# Exploring a nanobody's interface with a DUF1801 protein

The starting design is a 119-residue nanobody set against a DUF1801 domain-containing protein from Spirochaetia. All structures and binding effects here are computed, not measured.

Target: MKSLKSEIPDTTKKSIQEASAGIQKNLHKLRELVLEVASDPDIGGVEETLKWNAPSFIARSGKGTTLRLEHKESSFFLRVHCQSRVVDRFRTAGHPDFEFDGTRGLQFSATETLKGKDRIQGIKDFIRLALTYHSWK

Starting design: EVQLVESGGGLVQPGGSLRLSCAASGRTFRVSEYGWFRQAPGQEREFVALIAVRTGLTDYSDSAKGRFTISRDNAKNTVYLQMNSLKPEDTGVYFCAAQAADEPAVIYWGQGTQVTVSS

Here is the predicted structure of the unmutated complex.
């Protein structure tokens, strides 16, 4: 049986550990969703690293833009470069229950539990836009 | 190791402009991105702008977008932040920073330069 998920890098694990316990669980869930979307053969997996102390992902295909997991005291984020237009593209797809950090990504309350079919699919759709950026930009 | 030295800070009236410079020296070939961050008294250091060394792609905070421009002179190993339409809330110490490519947990920081926007 082959693994569909890569082992979490030590540096990523340590970065997530700097968040509060509830946010840590949510950041791990977001990471799992990134890996799940990236397992699509069209994307071919992600390279995981840190950018400015935030867990960072870019598609191994070379067709994506950088995706980051960030947090503050009361919020956590799935972020992209503001010039990428990923947020604008995501908004046109009709995802009414998401909050945004301007054009820099999705914003979530620290107390949210990431659940529900539509919620999870919306997050995956955002991730897919980032990881396939050069296919639609 | 990489050394970063900022300059160009000062006192300016609202609506004015400043250009900050960051001279980089040492093992600069290992830097993947440069950035500007700022810190007001009693606040955490906050992101302002980034520039990727290889691609030249830039990123800005919402407060900087449209007013500030990050740029880089590769020959001089110098990063700039052009700040226009300055506001009192832009007041703070501005730090140049460099993200190491081969050690992703390593960030090099400059000493900071003070920017004060006051009438």
């Amino acid at each position: 049986m082959k693994s569909l998920k890569s082992e979490i890098p030590d540096t990523t694990k340590k970065s997530i550990q700097e968040a509060s316990a509830g946010i840590q669980k949510n950041l791990h869930k977001l990471r799992e969703l990134v890996l799940e979307v990236a397992s699509d053969p069209d994307i071919g997996g992600v390279e995981e690293t840190l950018k400015w102390n935030a867990p960072s992902f870019i598609a191994r295909s070379g067709k994506g833009t950088t995706l980051r997991l960030e947090h503050k005291e009361s919020s956590f984020f799935l972020r992209v470069h503001c010039q990428s237009r990923v947020v604008d593209r995501f908004r046109t797809a009709g995802h009414p229950d998401f909050e945004f950090d301007g054009t820099r990504g999705l914003q979530f309350s620290a107390t949210e539990t990431l659940k529900g079919k539509d919620r999870i699919q919306g997050i995956k759709d955002f991730i897919r836009l980032a990881l396939t950026y050069h296919s639609w930009k | 190791e990489v050394q970063l030295v900022e300059s160009g800070g000062g006192l300016v009236q609202p609506g004015g402009s400043l250009r900050l410079s960051c001279a980089a020296s040492g093992r600069t070939f290992r830097v993947s991105e440069y950035g500007w961050f700022r810190q007001a008294p009693g606040q955490e250091r906050e992101f302002v702008a980034l520039i990727a060394v290889r691609t030249g792609l830039t990123d800005y905070s919402d407060s900087a977008k449209g007013r500030f421009t990050i740029s880089r002179d590769n020959a001089k190993n110098t990063v700039y932040l052009q700040m226009n339409s300055l506001k009192p809330e832009d007041t703070g110490v501005y730090f140049c920073a460099a993200q190491a490519a081969d050690e992703p947990a390593v960030i090099y920081w400059g000493q900071g330069t003070q920017v004060t926007v006051s009438s």

Numbering runs sequentially along each chain, not by an antibody scheme. Binder residues E33, F37, L50, A97, Q99 and I107 gather around the target's loop residue W52. In CDR2, T58 and D59 reach target R68 and H81 to Q83, while framework F47 and K65 meet target R104 and T103. This is the first working design, the best so far, on which new swaps are made.

## 1. L50H and D59G

Binder L50 rests against target W52. Binder D59 forms a salt bridge with target R68 and hydrogen bonds with H81 and the C82 backbone. True or false: the L50H/D59G design binds about as well as the working design?

False; it is predicted to bind worse and is dropped. No reliable pose emerges, but glycine cannot replace aspartate's side-chain bonds, and histidine may suit tryptophan less than leucine does.

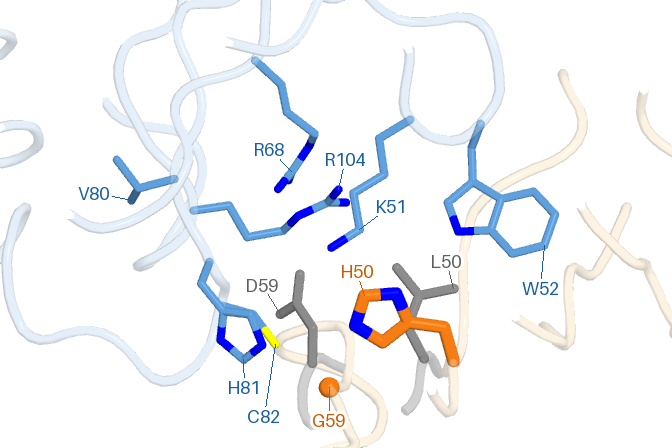
D59G and L50H near target W52, R68 and H81, with old side chains gray, new ones orange and target residues blue. Each close-up shows one of several predicted models, with close polar atoms joined by dashes; only those that persist from model to model count as bonds in the text.

## 2. Q99N and P104D

In CDR3, Q99 lies against target W52 and hydrogen-bonds to its backbone, while P104 touches target L50. Should Q99N and P104D go forward?

Yes; predicted binding improves, making this the working design. The shorter N99 keeps both W52 contacts and adds target K51, while D104 finds no steady partner. Binder E33 gains a hydrogen bond to target H81, and binder L57 settles against H81 and Q83. A closer overall fit may explain the gain, though neither swap is tested alone.

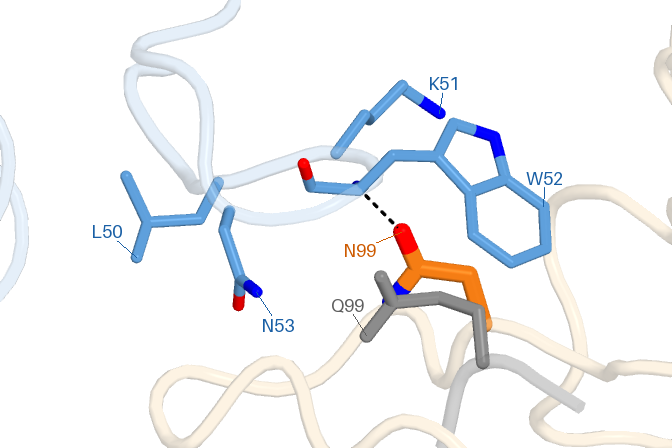
Q99N beside target L50, K51, W52 and N53.

## 3. Y34W and I107Y

Y34 in CDR1 grazes target W52, and I107 in CDR3 presses against it. Do Y34W and I107Y make a better or a worse binder?

A far worse one, by prediction, so neither stays. W34 still grazes W52 and Y107 still presses on it. Binder E33 even gains a salt bridge to target R68, so the contacts do not explain the decline.

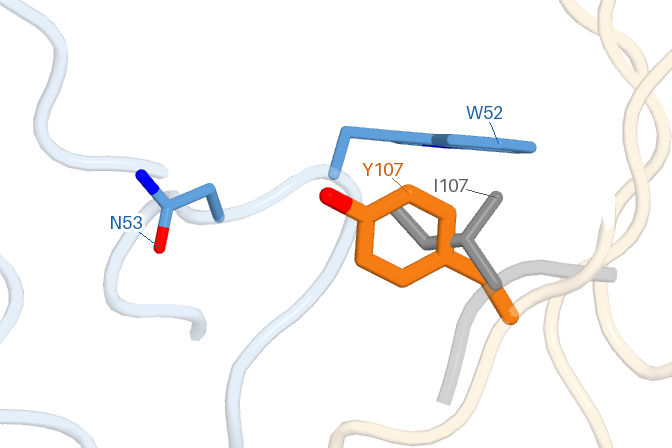
I107Y beside target W52 and N53.

## 4. D102S and I107M

In CDR3, D102 brushes target T49, and I107 flanks target W52. Would swapping in D102S and I107M be an upgrade?

No, it is a large predicted downgrade and is discarded. Both new residues keep the old contacts, but binder N99 loses its hydrogen bond to the W52 backbone. Since the tyrosine design also fared badly, isoleucine's compact, branched shape may matter at 107.

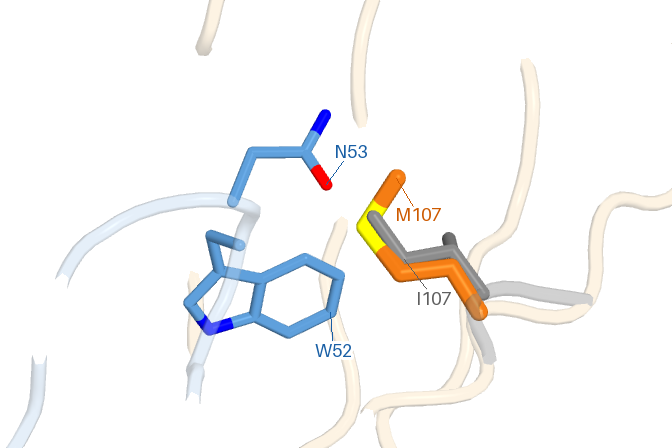
I107M beside target W52 and N53.

## 5. L57S and E103K

L57 in CDR2 nestles among target H81, Q83, S84 and Y133, while E103 in CDR3 skims target T11. How does the L57S/E103K design compare with the working design?

Its predicted affinity falls far short, and it is set aside. The K103 backbone hydrogen-bonds to T11, but S57 holds no lasting contact, and binder T58 loses a backbone bond to Q83. Serine is probably too small and polar to fill leucine's place.

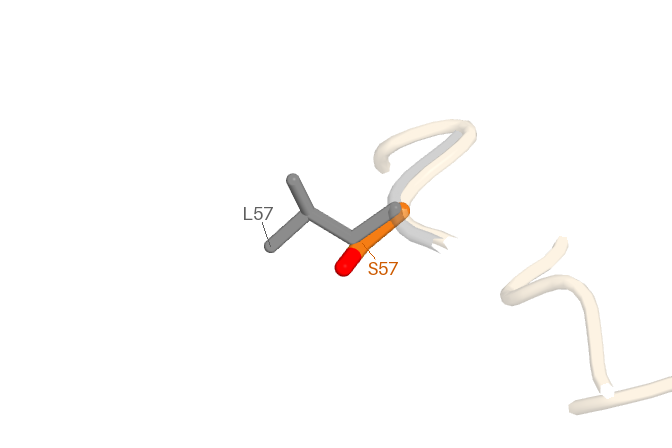
L57S, with the old binder laid onto the new pose and no target residue near enough to draw.

## 6. L50R and A105G

Binder L50 in CDR2 leans on target W52, and A105 in CDR3 on the target's own L50. True or false: L50R and A105G leave binding about the same?

False; computed binding is far worse, and the working design stands. R50 still meets W52 but brings positive charge close to target R68 and R104, making repulsion a likely cause. Binder F47 and D59 lose their packing against R104, and G105 only brushes target L50.

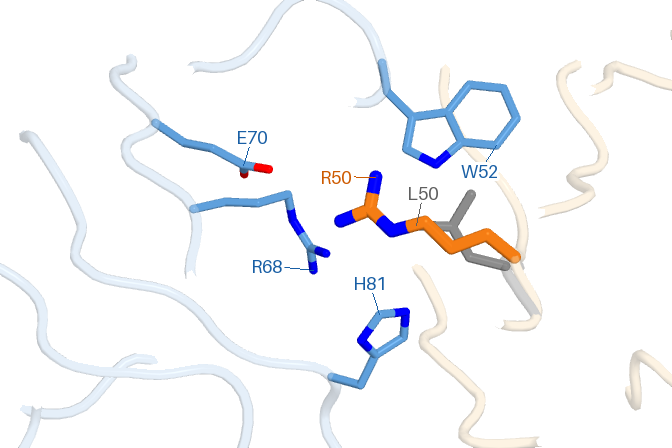
L50R among target W52, R68, E70 and H81.

## 7. T58A and A105G

T58 in CDR2 hydrogen-bonds to target Q83 through both backbone and side chain, and binder A105 rests on target L50. Do T58A and A105G belong in the next round?

Yes; they are predicted to boost binding and join the working design. A58 keeps the backbone bonds and sits against Q83, so threonine's hydroxyl seems dispensable. G105 again only brushes L50, and binder R54 gains contacts with target I58 and G62. Credit cannot be divided, but A105G's presence here points to L50R as design 6's problem.

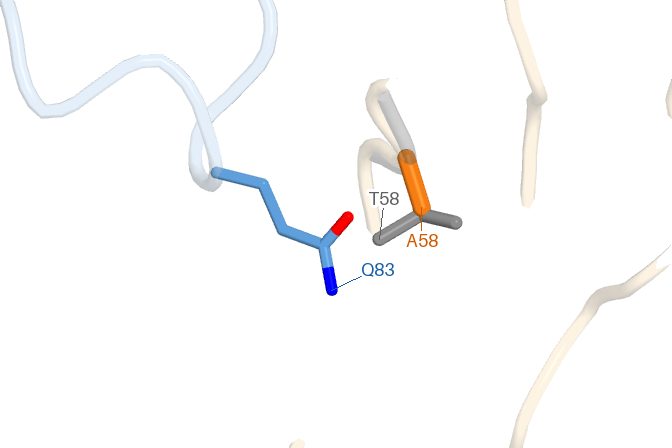
T58A beside target Q83.

## 8. R54S and V106T

R54 in CDR2 lies against target I58 and hydrogen-bonds to the G62 and G64 backbones. V106 in CDR3 has no regular target partner. Is the binder better or worse with R54S and V106T?

Better, by prediction, and both are carried forward. Neither new residue holds a contact, and binder L57 loses its packing against target H81. The contacts leave this gain unexplained.

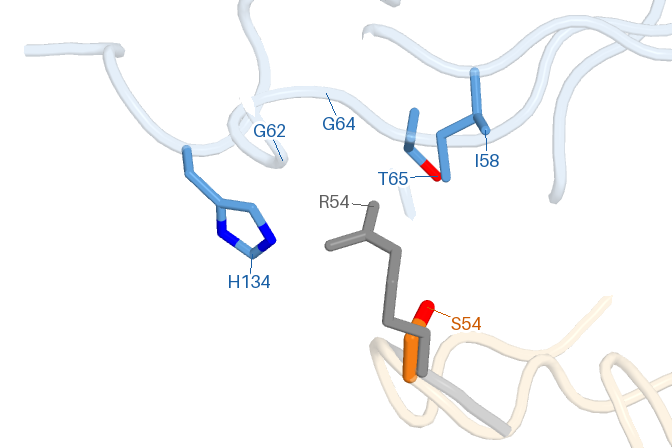
R54S with target I58, G62 and G64.

## 9. E33L and Y34R

In CDR1, E33 lies against target K51 and W52 and hydrogen-bonds to W52 and H81, while Y34 grazes W52. Suppose E33L and Y34R go in: is that an upgrade?

No, it is a steep predicted downgrade, and neither is kept. The pose is uncertain. Leucine cannot make glutamate's hydrogen bonds, and arginine may unsettle the binder's own packing.

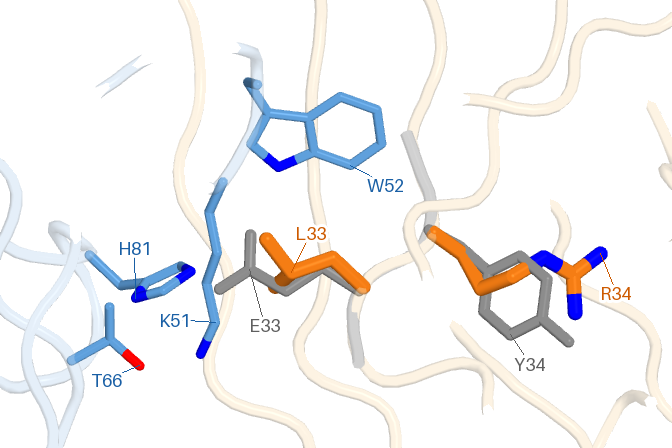
E33L and Y34R laid onto the earlier design's pose, near target K51, W52 and H81.

## 10. Y34V and N99I

Binder Y34 skims target W52. Binder N99 touches target K51 and W52 and hydrogen-bonds to the target backbone at L50 and W52. How does affinity with Y34V and N99I compare with the working design's?

It is predicted to be far lower, so both are dropped. V34 still skims W52, and I99 keeps the packing but neither hydrogen bond. Binder S32 gains a bond to K51, yet losing asparagine's amide probably costs more.

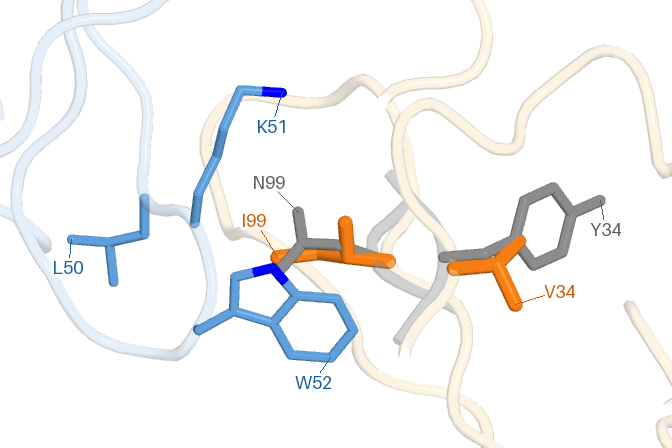
N99I and Y34V near target L50, K51 and W52.

## 11. E33T and D104E

Binder E33 links target K51, W52 and H81, while D104 in CDR3 now rests on target T11. True or false: the E33T/D104E design and the working design bind about equally?

False; modelled binding is much weaker, and the swaps are discarded. T33 retains only packing against W52, E104 merely brushes target T11 and L50, and binder N99 loses its bond to that L50. Threonine is probably too short to bridge W52 and H81.

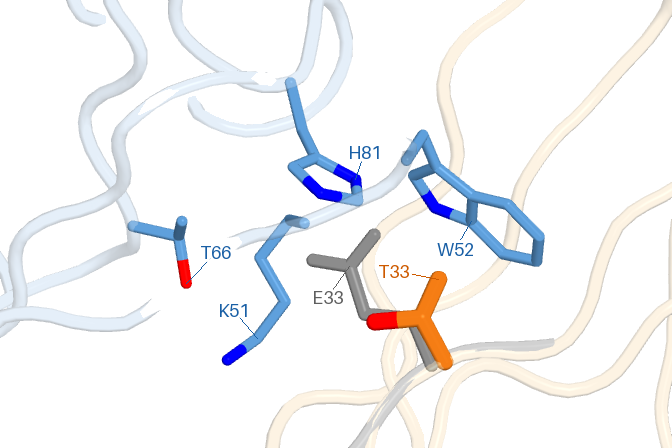
E33T with target K51, W52, T66 and H81.

## 12. S32D and A58Y

S32 in CDR1 lightly touches target K51. Binder A58 sits against target Q83, holding it through backbone hydrogen bonds. Should S32D and A58Y be taken forward?

No; they are predicted to undermine binding severely. D32 forms a salt bridge with K51 and Y58 keeps the Q83 contacts, although binder E33 loses its packing against K51. These changes do not readily explain so large a fall.

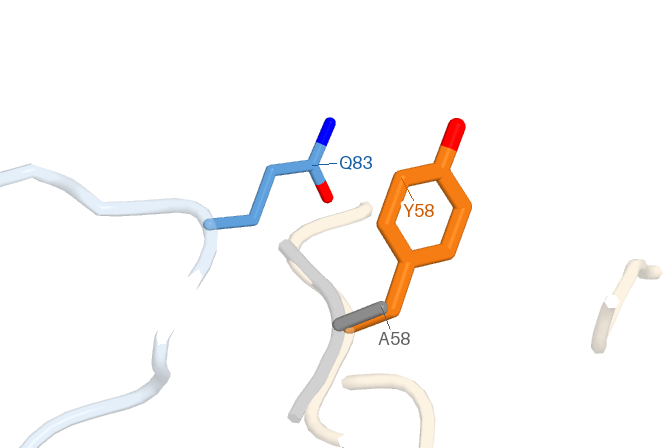
A58Y beside target Q83.

## 13. E33Y and G35L

In CDR1, E33 hydrogen-bonds to target W52 and H81, and G35 just reaches W52. Do E33Y and G35L improve or worsen the binder?

They worsen predicted binding greatly and are left out. No dependable pose is found, but two larger side chains could crowd the space W52 occupies.

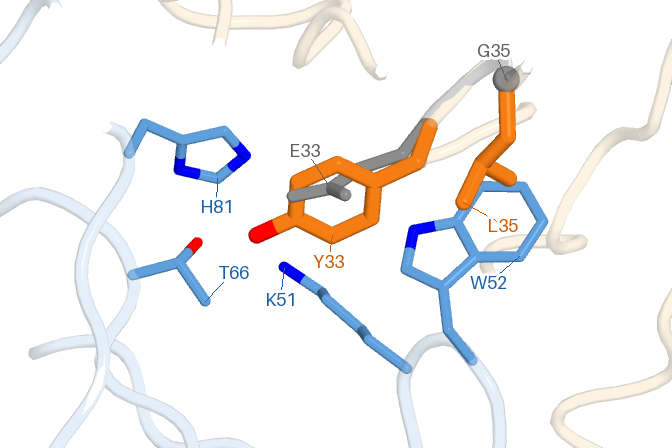
E33Y and G35L laid onto the earlier design's pose, near target K51, W52 and H81.

## 14. G35H and G56E

Binder G35 grazes target W52, and G56 in CDR2 grazes target Q83. Would G35H and G56E be a step up for binding?

No, the prediction is a long step down, and both glycines stay. The binder cannot be placed reliably. Histidine, like leucine at 35, may obstruct W52, or CDR2 may need glycine's flexibility at 56.

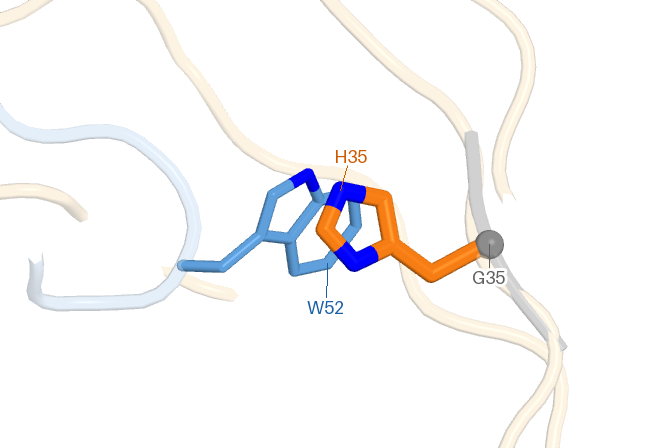
G35H laid onto the earlier design's pose, beside target W52.

## 15. Y34I and A52K

Binder Y34 has slight contact with target W52, as binder A52 in CDR2 does with target H81. How does the Y34I/A52K design fare against the working design?

It falls far behind in predicted affinity and is dropped. Without a trustworthy pose the cause is uncertain: lysine may crowd H81, or tyrosine may support the binder's fold.

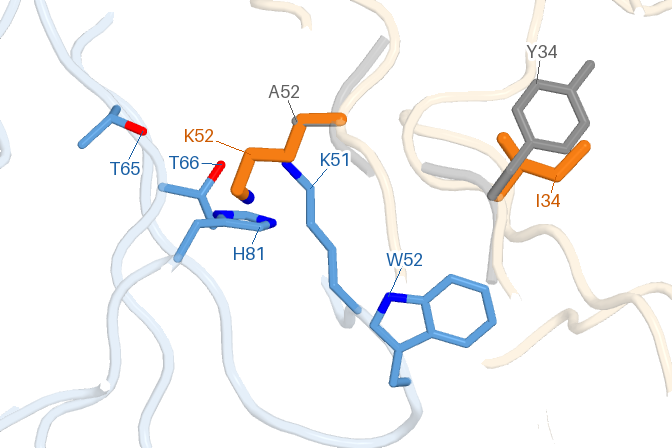
Y34I and A52K laid onto the earlier design's pose, near target W52, T66 and H81.

## 16. E33V and E103T

Binder E33 engages target K51, W52 and H81, while binder E103 skims target T11 and E48 to L50. True or false: E33V and E103T make little difference to binding?

False; predicted binding is far worse, and the working design remains. No convincing pose appears. Valine, short and nonpolar, cannot supply glutamate's hydrogen bonds, which is a plausible cause.

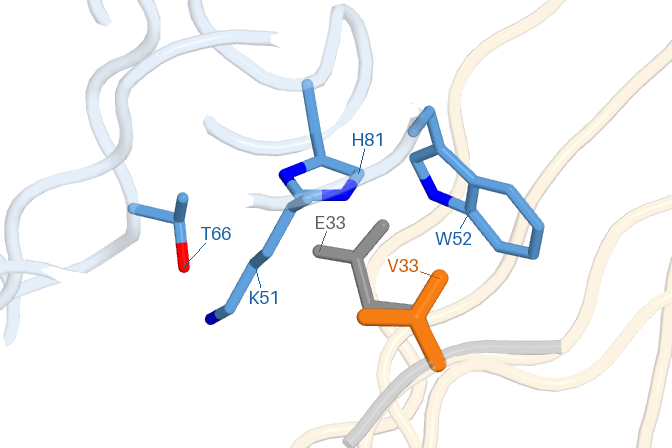
E33V laid onto the earlier design's pose, near target K51, W52 and H81.

## 17. E33W and L57F

Binder E33 bridges target W52 and H81, and binder L57 fits against target Q83, S84 and Y133. Should E33W and L57F be adopted?

No; they are expected to weaken binding sharply. The pose is unresolved. Tryptophan lacks glutamate's carboxylate, and either aromatic side chain may be too bulky for its site.

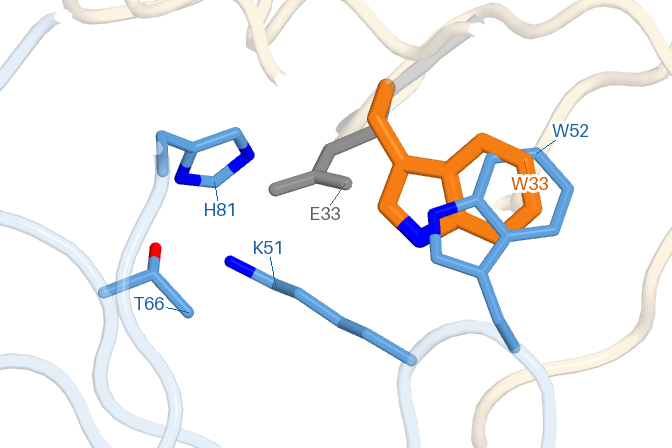
E33W laid onto the earlier design's pose, near target K51, W52 and H81.

## The final design and what the target wants

Design 8 is the best overall, carrying R54S, T58A, Q99N, P104D, A105G and V106T. It is predicted to bind far better than the start, with a confidently modelled interface.

Final design: EVQLVESGGGLVQPGGSLRLSCAASGRTFRVSEYGWFRQAPGQEREFVALIAVSTGLADYSDSAKGRFTISRDNAKNTVYLQMNSLKPEDTGVYFCAANAADEDGTIYWGQGTQVTVSS

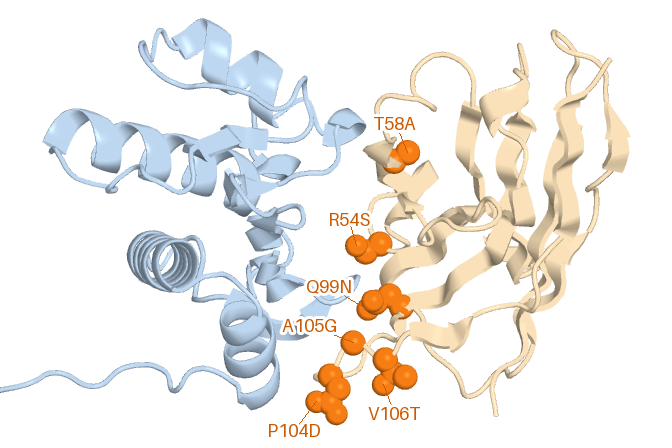
The whole final complex, with the target pale blue, the binder pale orange and side chains that differ from the start as orange spheres.

The predictions favor a largely hydrophobic cradle for target W52, built from binder F37, L50, A97 and I107, with G35 leaving room. They also favor polar partners beside it: glutamate at binder 33 to bridge target W52 and H81, and asparagine at 99 to hydrogen-bond to the target backbone.

In CDR2, they favor leucine at 57 against target Q83, S84 and Y133, a small residue at 58 whose backbone holds Q83, and aspartate at 59 paired with target R68 and R104.

They disfavor positive charge at binder 50, bulk at 35, 52 or 58, and replacing E33, Y34, L57 or I107. Because the swaps come in pairs, each single-position preference is an inference. An added salt bridge or hydrogen bond does not by itself signal better predicted binding.